The site on this thioredoxin-dependent peroxiredoxin posed a mixed chemical problem: its loops exposed leucine and phenylalanine side chains, with acidic residues and a lysine nearby. A binder had to cover the oily patches while accommodating the charges around them. All structures and binding effects described here were computed, and none was measured.

Target sequence: MAVDSWRLVTKGSVPPNFTLKDQNGRPVSLNKFKGKPVVVYFYPADETPGCTKQACAFRDSYEKFKKAGAEVLGISGDDTASHKAFAQKYRLPFTLLSDEGNRVRKEWGVPGDLFGTLPGRQTYVLDKNGVVQYIYNNQFQPEKHIGETLKILQGL

Starting design, a three-helix minibinder of 76 residues: NKYEERIAKKLRERIKNEKQYRFYKRLFELEKRRLLRMMRRAAREGDYELFEDIFEYFKEFMRYFGLLEEVYEELQ

Each candidate was built on, and compared with, the best design so far, called the baseline.

## Candidate 1

E31M weakened predicted binding. The glutamate, on binder helix 2, had rested against target L114. Methionine might seem a natural partner for leucine, but the variant could not be placed reliably on the target, so no new contacts explained the loss.

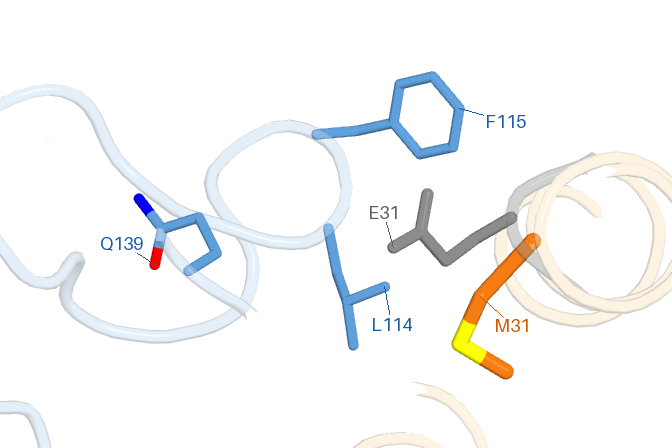
E31M near target L114, F115 and Q139, with the old side chain gray, the new one orange and target residues blue. Throughout, dashed lines are the polar contacts of just the one model drawn; the text counts only contacts that most of the models share.

## Candidate 2

F23R left predicted affinity about the same. Neither side chain at this helix 2 position kept a consistent contact with the target, which may be why trading a ring for a charge mattered little.

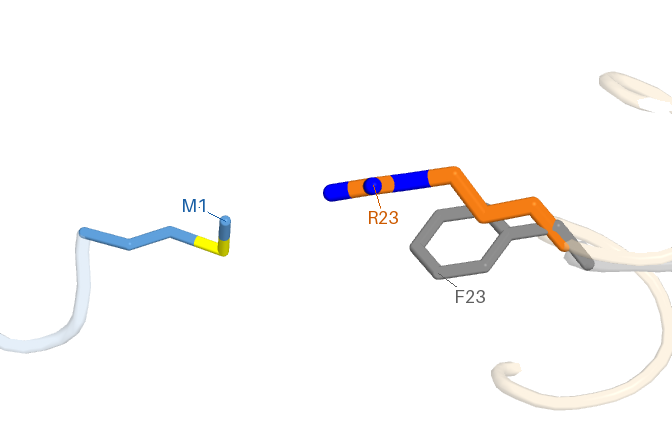
F23R, shown with target M1.

## Candidate 3

F28V+D53Q+E56M underperformed in silico. Binder F28 on helix 2 had covered target L114. On helix 3, D53 had formed a salt bridge with target K53, and E56 had grazed target P49. No dependable binding geometry emerged, and the cost could not be assigned to one substitution.

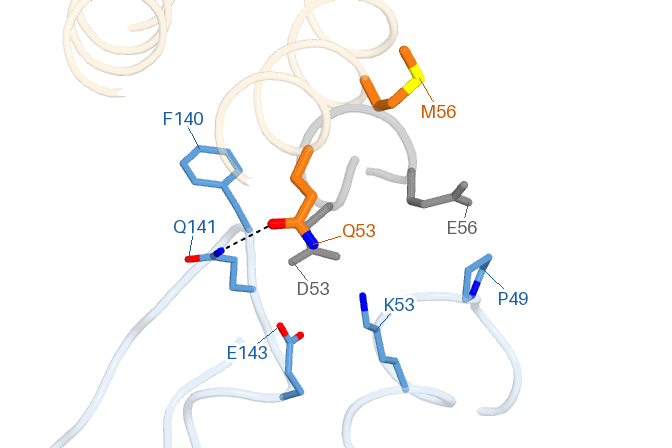
D53Q+E56M beside target P49, K53, Q141 and E143.

## Candidate 4

I7M+Y64F came out level with the baseline in the prediction. On helix 1, methionine shifted position 7 from target L118 to P119, while F64 on helix 3 stayed against target L118. Binder L11 lost contact with target T117. Neither substitution was kept from this candidate.

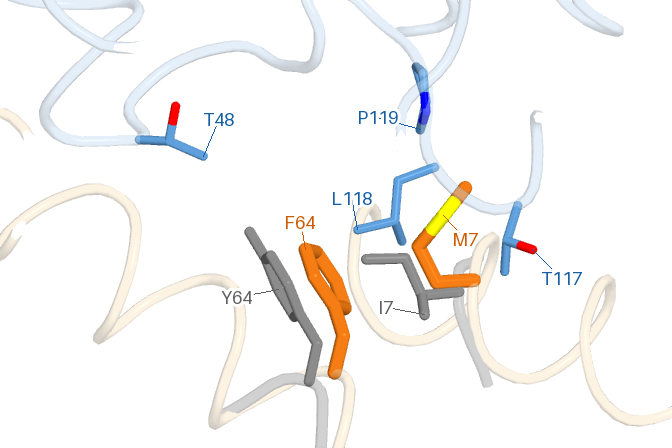
I7M+Y64F among target T48, T117, L118 and P119.

## Candidate 5

Predicted affinity fell with Y3M+L50W. Binder Y3 on helix 1 had nestled among target P44, A45, T48 and P119, and L50 on helix 3 had met target Q141. The variant's placement was uncertain; losing the tyrosine ring or adding tryptophan's bulk could each have been responsible.

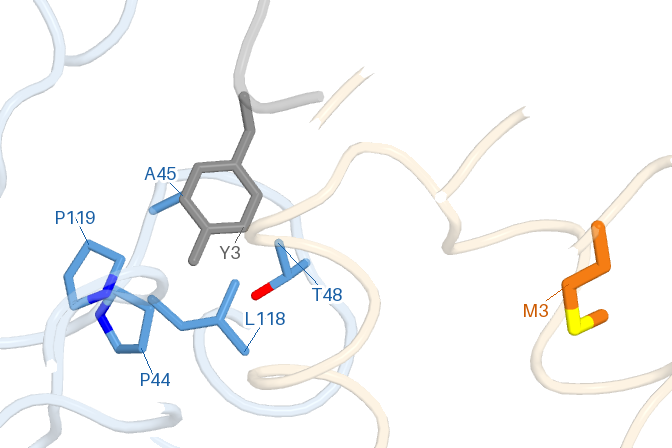
Y3M, overlaid on the earlier design's pose, near target P44, A45, T48 and P119.

## Candidate 6

F61L made no appreciable difference to predicted binding and was set aside. The smaller helix 3 side chain only brushed target L114, where the ring had sat firmly. Binder D53 gained a hydrogen bond to target Q141, perhaps offsetting the contacts that binder K2 and Y3 lost with target D79 and P119.

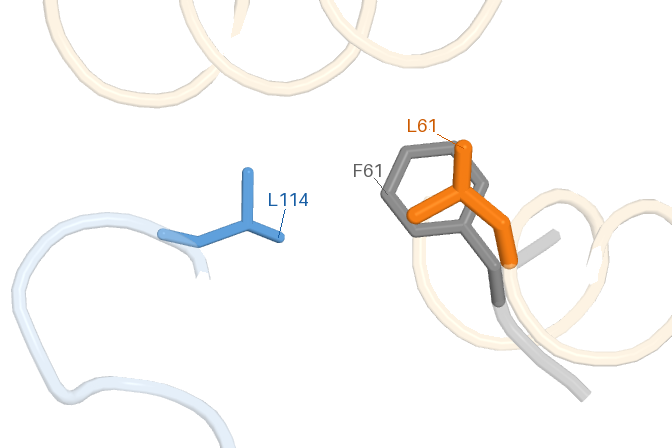
F61L next to target L114.

## Candidate 7

R14H+D53K+E60N came out behind in the prediction. Binder R14 on helix 1 had hydrogen-bonded to target T117 and the F115 backbone, and E60 on helix 3 had leaned on target P49. D53K put a positive charge where an acid had paired with target K53. Repulsion and lost hydrogen bonds were plausible causes, but no trustworthy complex was available to check.

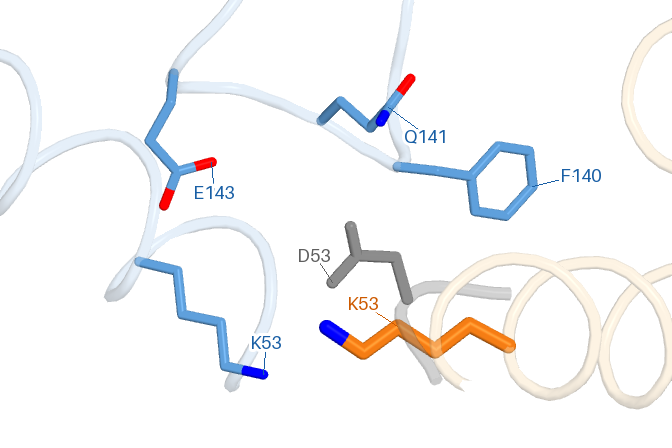
Binder D53K facing target K53, F140, Q141 and E143.

## Candidate 8

Y64F alone raised predicted affinity and became the baseline. The ring stayed on target L118, and binder D53 gained a hydrogen bond to target Q141. Removing the hydroxyl may have suited the nonpolar leucine. Since candidate 4 had shown no gain, I7M had apparently cancelled the benefit there.

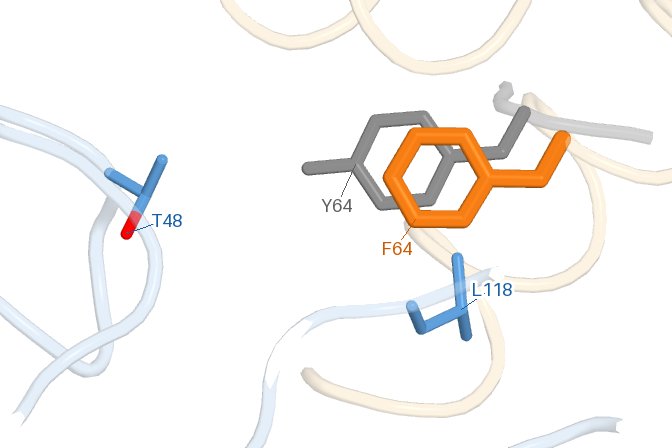
Y64F with target T48 and L118.

## Candidate 9

Predicted binding was weaker with I7Y+Y24F+M38F. Binder Y7 kept target L118 and added a hydrogen bond to T117. On helix 2, F24 settled against target T117, and F38 retained the methionine's partner, target F140. However, binder K2 lost its salt bridge, and K10 let go of target G116 and T117, suggesting that helix 1 had been unsettled.

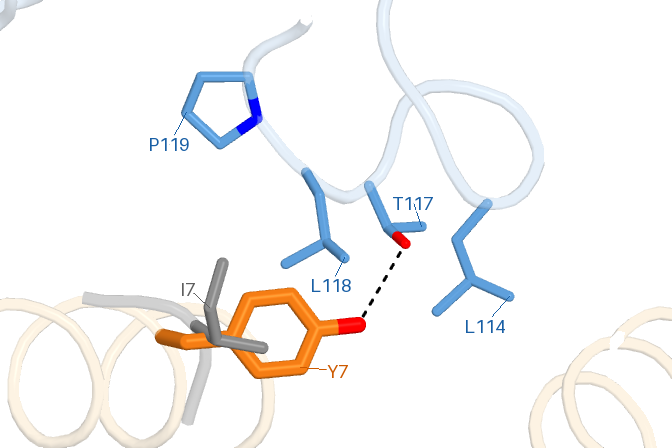
I7Y beside target L114, T117, L118 and P119.

## Candidate 10

E31M+K59R+F61L outperformed the baseline in silico, and all three were carried forward. Binder position 31 moved from target L114 to D113, L61 only skimmed target L114 and L118, and position 59 on helix 3 still had no lasting contact. Binder Y57 gained packing with target Q139, while I54 left target F140 and D53 lost its hydrogen bond.

These contacts did not explain the gain. In the starting design E31M had hurt and F61L had been neutral, so their effects probably depended on the accompanying substitutions.

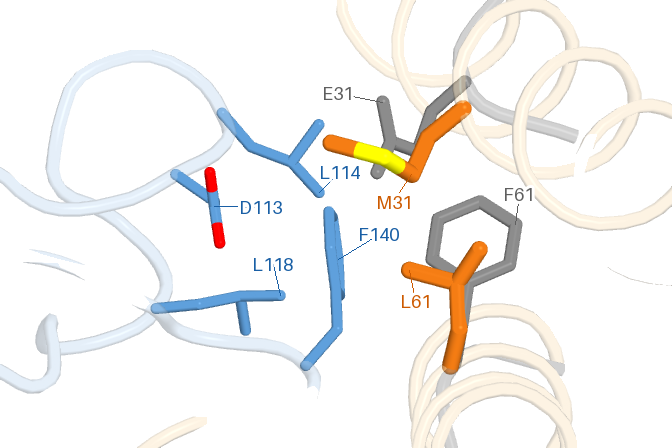
E31M+F61L around target D113, L114, L118 and F140.

## Candidate 11

With I7L+F28V+E49D, predicted affinity fell sharply. Binder L7 held target L118 but not T117, and V28 no longer reached target L114. Target T117 also lost its contact with binder L11 and its hydrogen bond from R14. On helix 3, D49 withdrew from the like charge of target E143, but the looser hold on the loop seemingly outweighed any relief.

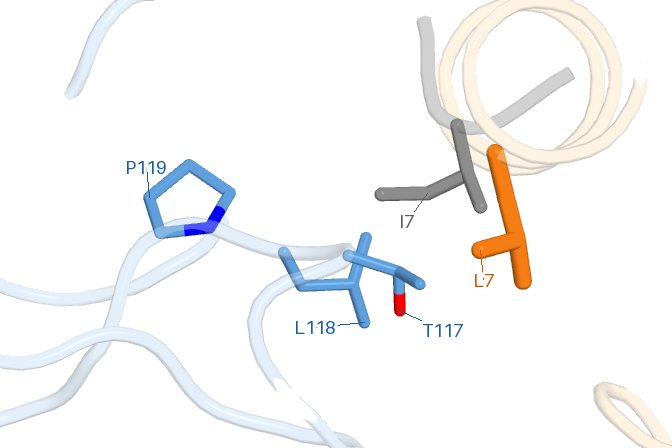
I7L near target T117, L118 and P119.

## Candidate 12

L27G+D53N came out ahead in the prediction and became the baseline. Binder D53 had paired with target K53 while lying near the negative target E143. Neutral asparagine hydrogen-bonded to that lysine and to the target F140 backbone, plausibly keeping a polar link without the repulsion.

On helix 2, glycine gave up most of the leucine's contact with target L114 and F115, but binder M31 and Y24 took up those partners. Neither substitution was tested alone.

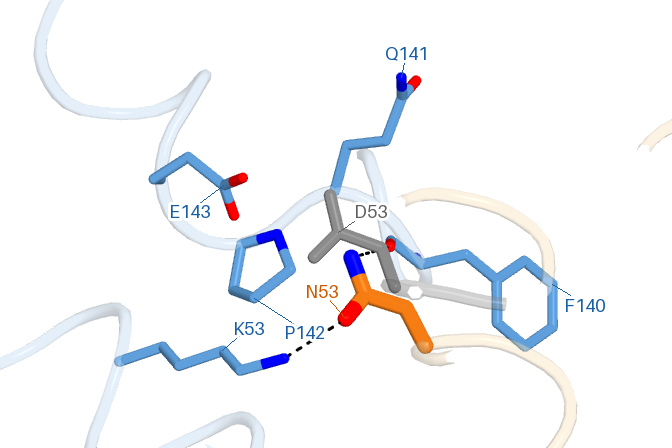
Binder D53N among target K53, F140, Q141 and E143.

## Candidate 13

I7T+E56L lowered predicted affinity. Threonine made only glancing contact with target T117 and L118, whereas isoleucine had sat against L118. Binder L56 still met target P49 but could not keep the salt bridge that E56 made with target K53 in this baseline. Either loss could have mattered.

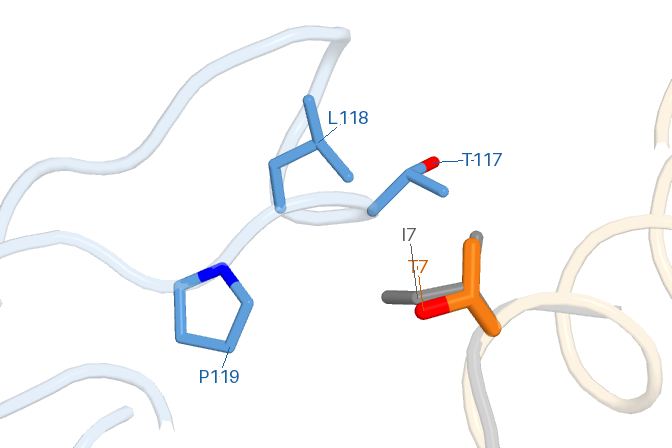
I7T alongside target T117, L118 and P119.

## Candidate 14

K10W+M31F+I54F underperformed by a wide margin in silico. The rings kept their predecessors' partners, with W10 on helix 1 adding target F115 and F31 adding target F140, which binder F54 also touched. Yet binder R6, I7 and L11 lost packing against target D78, L118 and T117, respectively. The added bulk may have disturbed the surrounding fit.

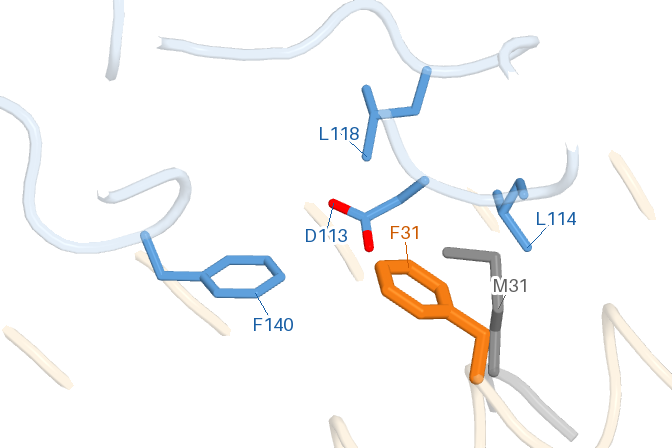
M31F with target D113, L114, L118 and F140.

## Candidate 15

I54H alone made predicted binding much weaker. This helix 3 position still lay against target F140, but neighbouring binder L50 lost its contact with that ring. Histidine is more polar and differently shaped than isoleucine, and was probably a poor cover for this hydrophobic patch.

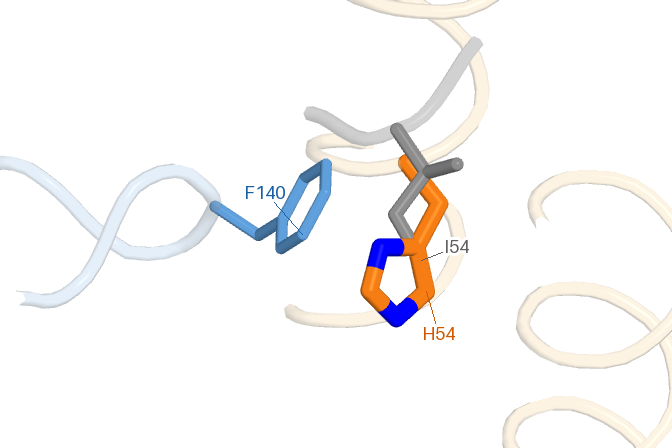
I54H beside target F140.

## Candidate 16

L11Y+F28M+E49I finished far behind in the prediction. Y11 on helix 1 and M28 on helix 2 retained their target partners, T117 and L114, and I49 removed a negative charge near target E143. Binder R14 lost its hydrogen bond to target T117, a possible contributor, though the contacts hardly explained so large a drop.

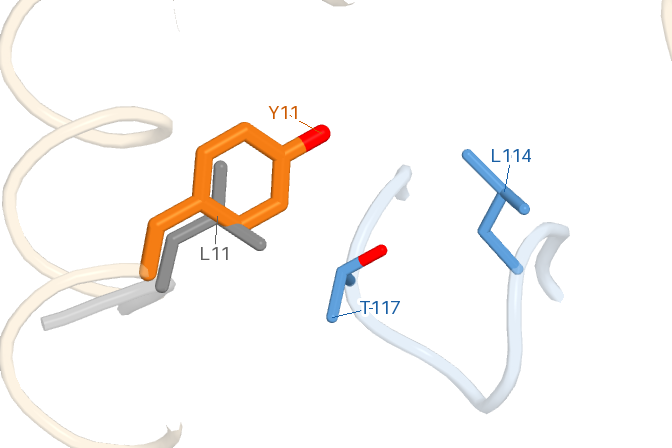
L11Y near target L114 and T117.

## Candidate 17

Predicted affinity held steady with K2H, and the baseline stayed. This position at the start of helix 1 lost its salt bridge to target D79, and binder L11 slipped off target T117. The ion pair apparently contributed little, as is common for salt bridges exposed to water.

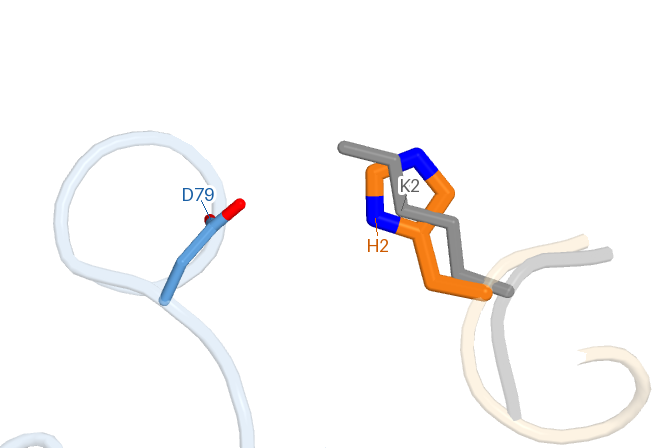
K2H with target D79.

## Candidate 18

R14K+F28I+N53D caused a steep fall in predicted affinity. Lysine did not reproduce arginine's hydrogen bonds to target F115 and T117, although binder I28 still reached target L114. Aspartate regained the salt bridge to target K53, but lost the F140 backbone bond and again faced E143. Both polar changes were plausible causes, though neither was isolated.

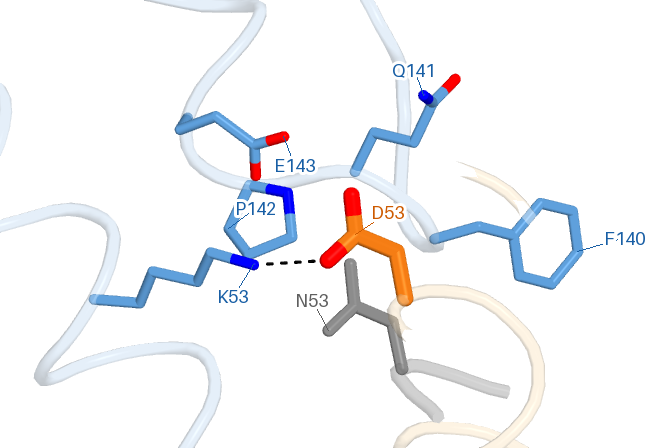
Binder N53D beside target K53, F140, Q141 and E143.

## Candidate 19

R6N+K10Y gave far weaker predicted binding. On helix 1, asparagine abandoned arginine's salt bridge with target D78 and its contact with G77. Binder Y10 still touched target T117 and hydrogen-bonded to the F115 backbone, while binder R14 lost its bonds to both. The tyrosine may have displaced R14 from the loop.

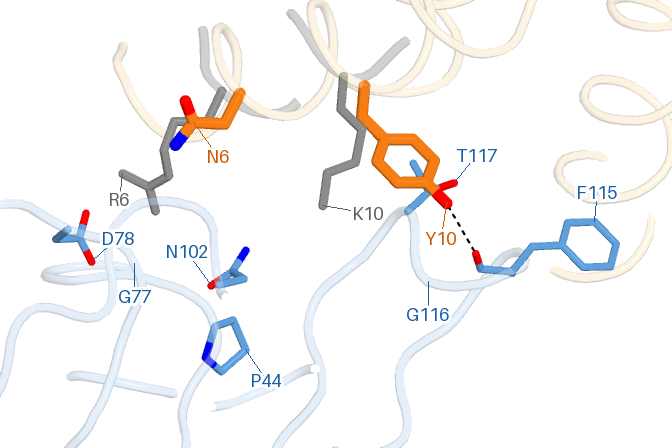
R6N+K10Y near target G77, D78, F115, G116 and T117.

## The resulting design

The best design was candidate 12, carrying L27G+E31M+D53N+K59R+F61L+Y64F. Its predicted binding was far stronger than that of the starting design, and its interface was modelled with confidence.

Final sequence: NKYEERIAKKLRERIKNEKQYRFYKRGFELMKRRLLRMMRRAAREGDYELFENIFEYFRELMRFFGLLEEVYEELQ

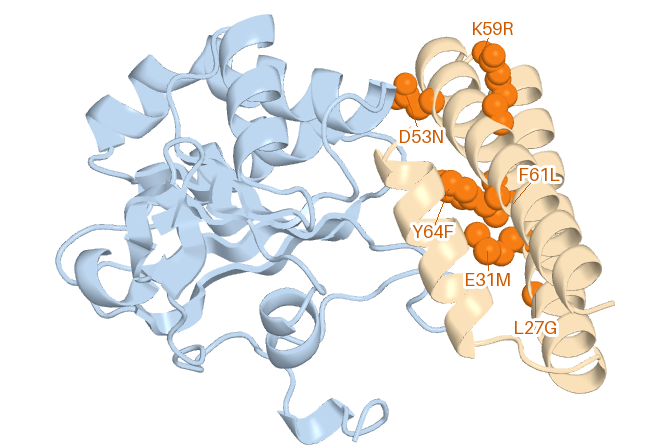
The final complex, with the target pale blue, the binder pale orange and side chains that differ from the start as orange spheres.

## What this target wants

The predictions favored a fitted nonpolar cover: binder I7, F28, M31 and F64 over target L114 and L118, and binder L35, M38, L50 and I54 around target F140. Binder Y3 and Y57 added aromatic contacts by target P119 and Q139. Single substitutions supported phenylalanine over tyrosine at 64 and isoleucine over histidine at 54, whereas M31 was favored only in combination.

Among polar residues, the favored designs had arginine at 14 bonding to target F115 and T117, arginine at 6 pairing with target D78, and neutral asparagine at 53 linking target K53 and the F140 backbone. These preferences were inferred from combined substitutions. Binder positions 2 and 23 tolerated the changes tried.

The predictions disfavored histidine at 54 and every combination that replaced binder F28 or R14, or put aromatic rings at 7, 10 or 11. Where those rings added contacts, neighbouring residues lost theirs.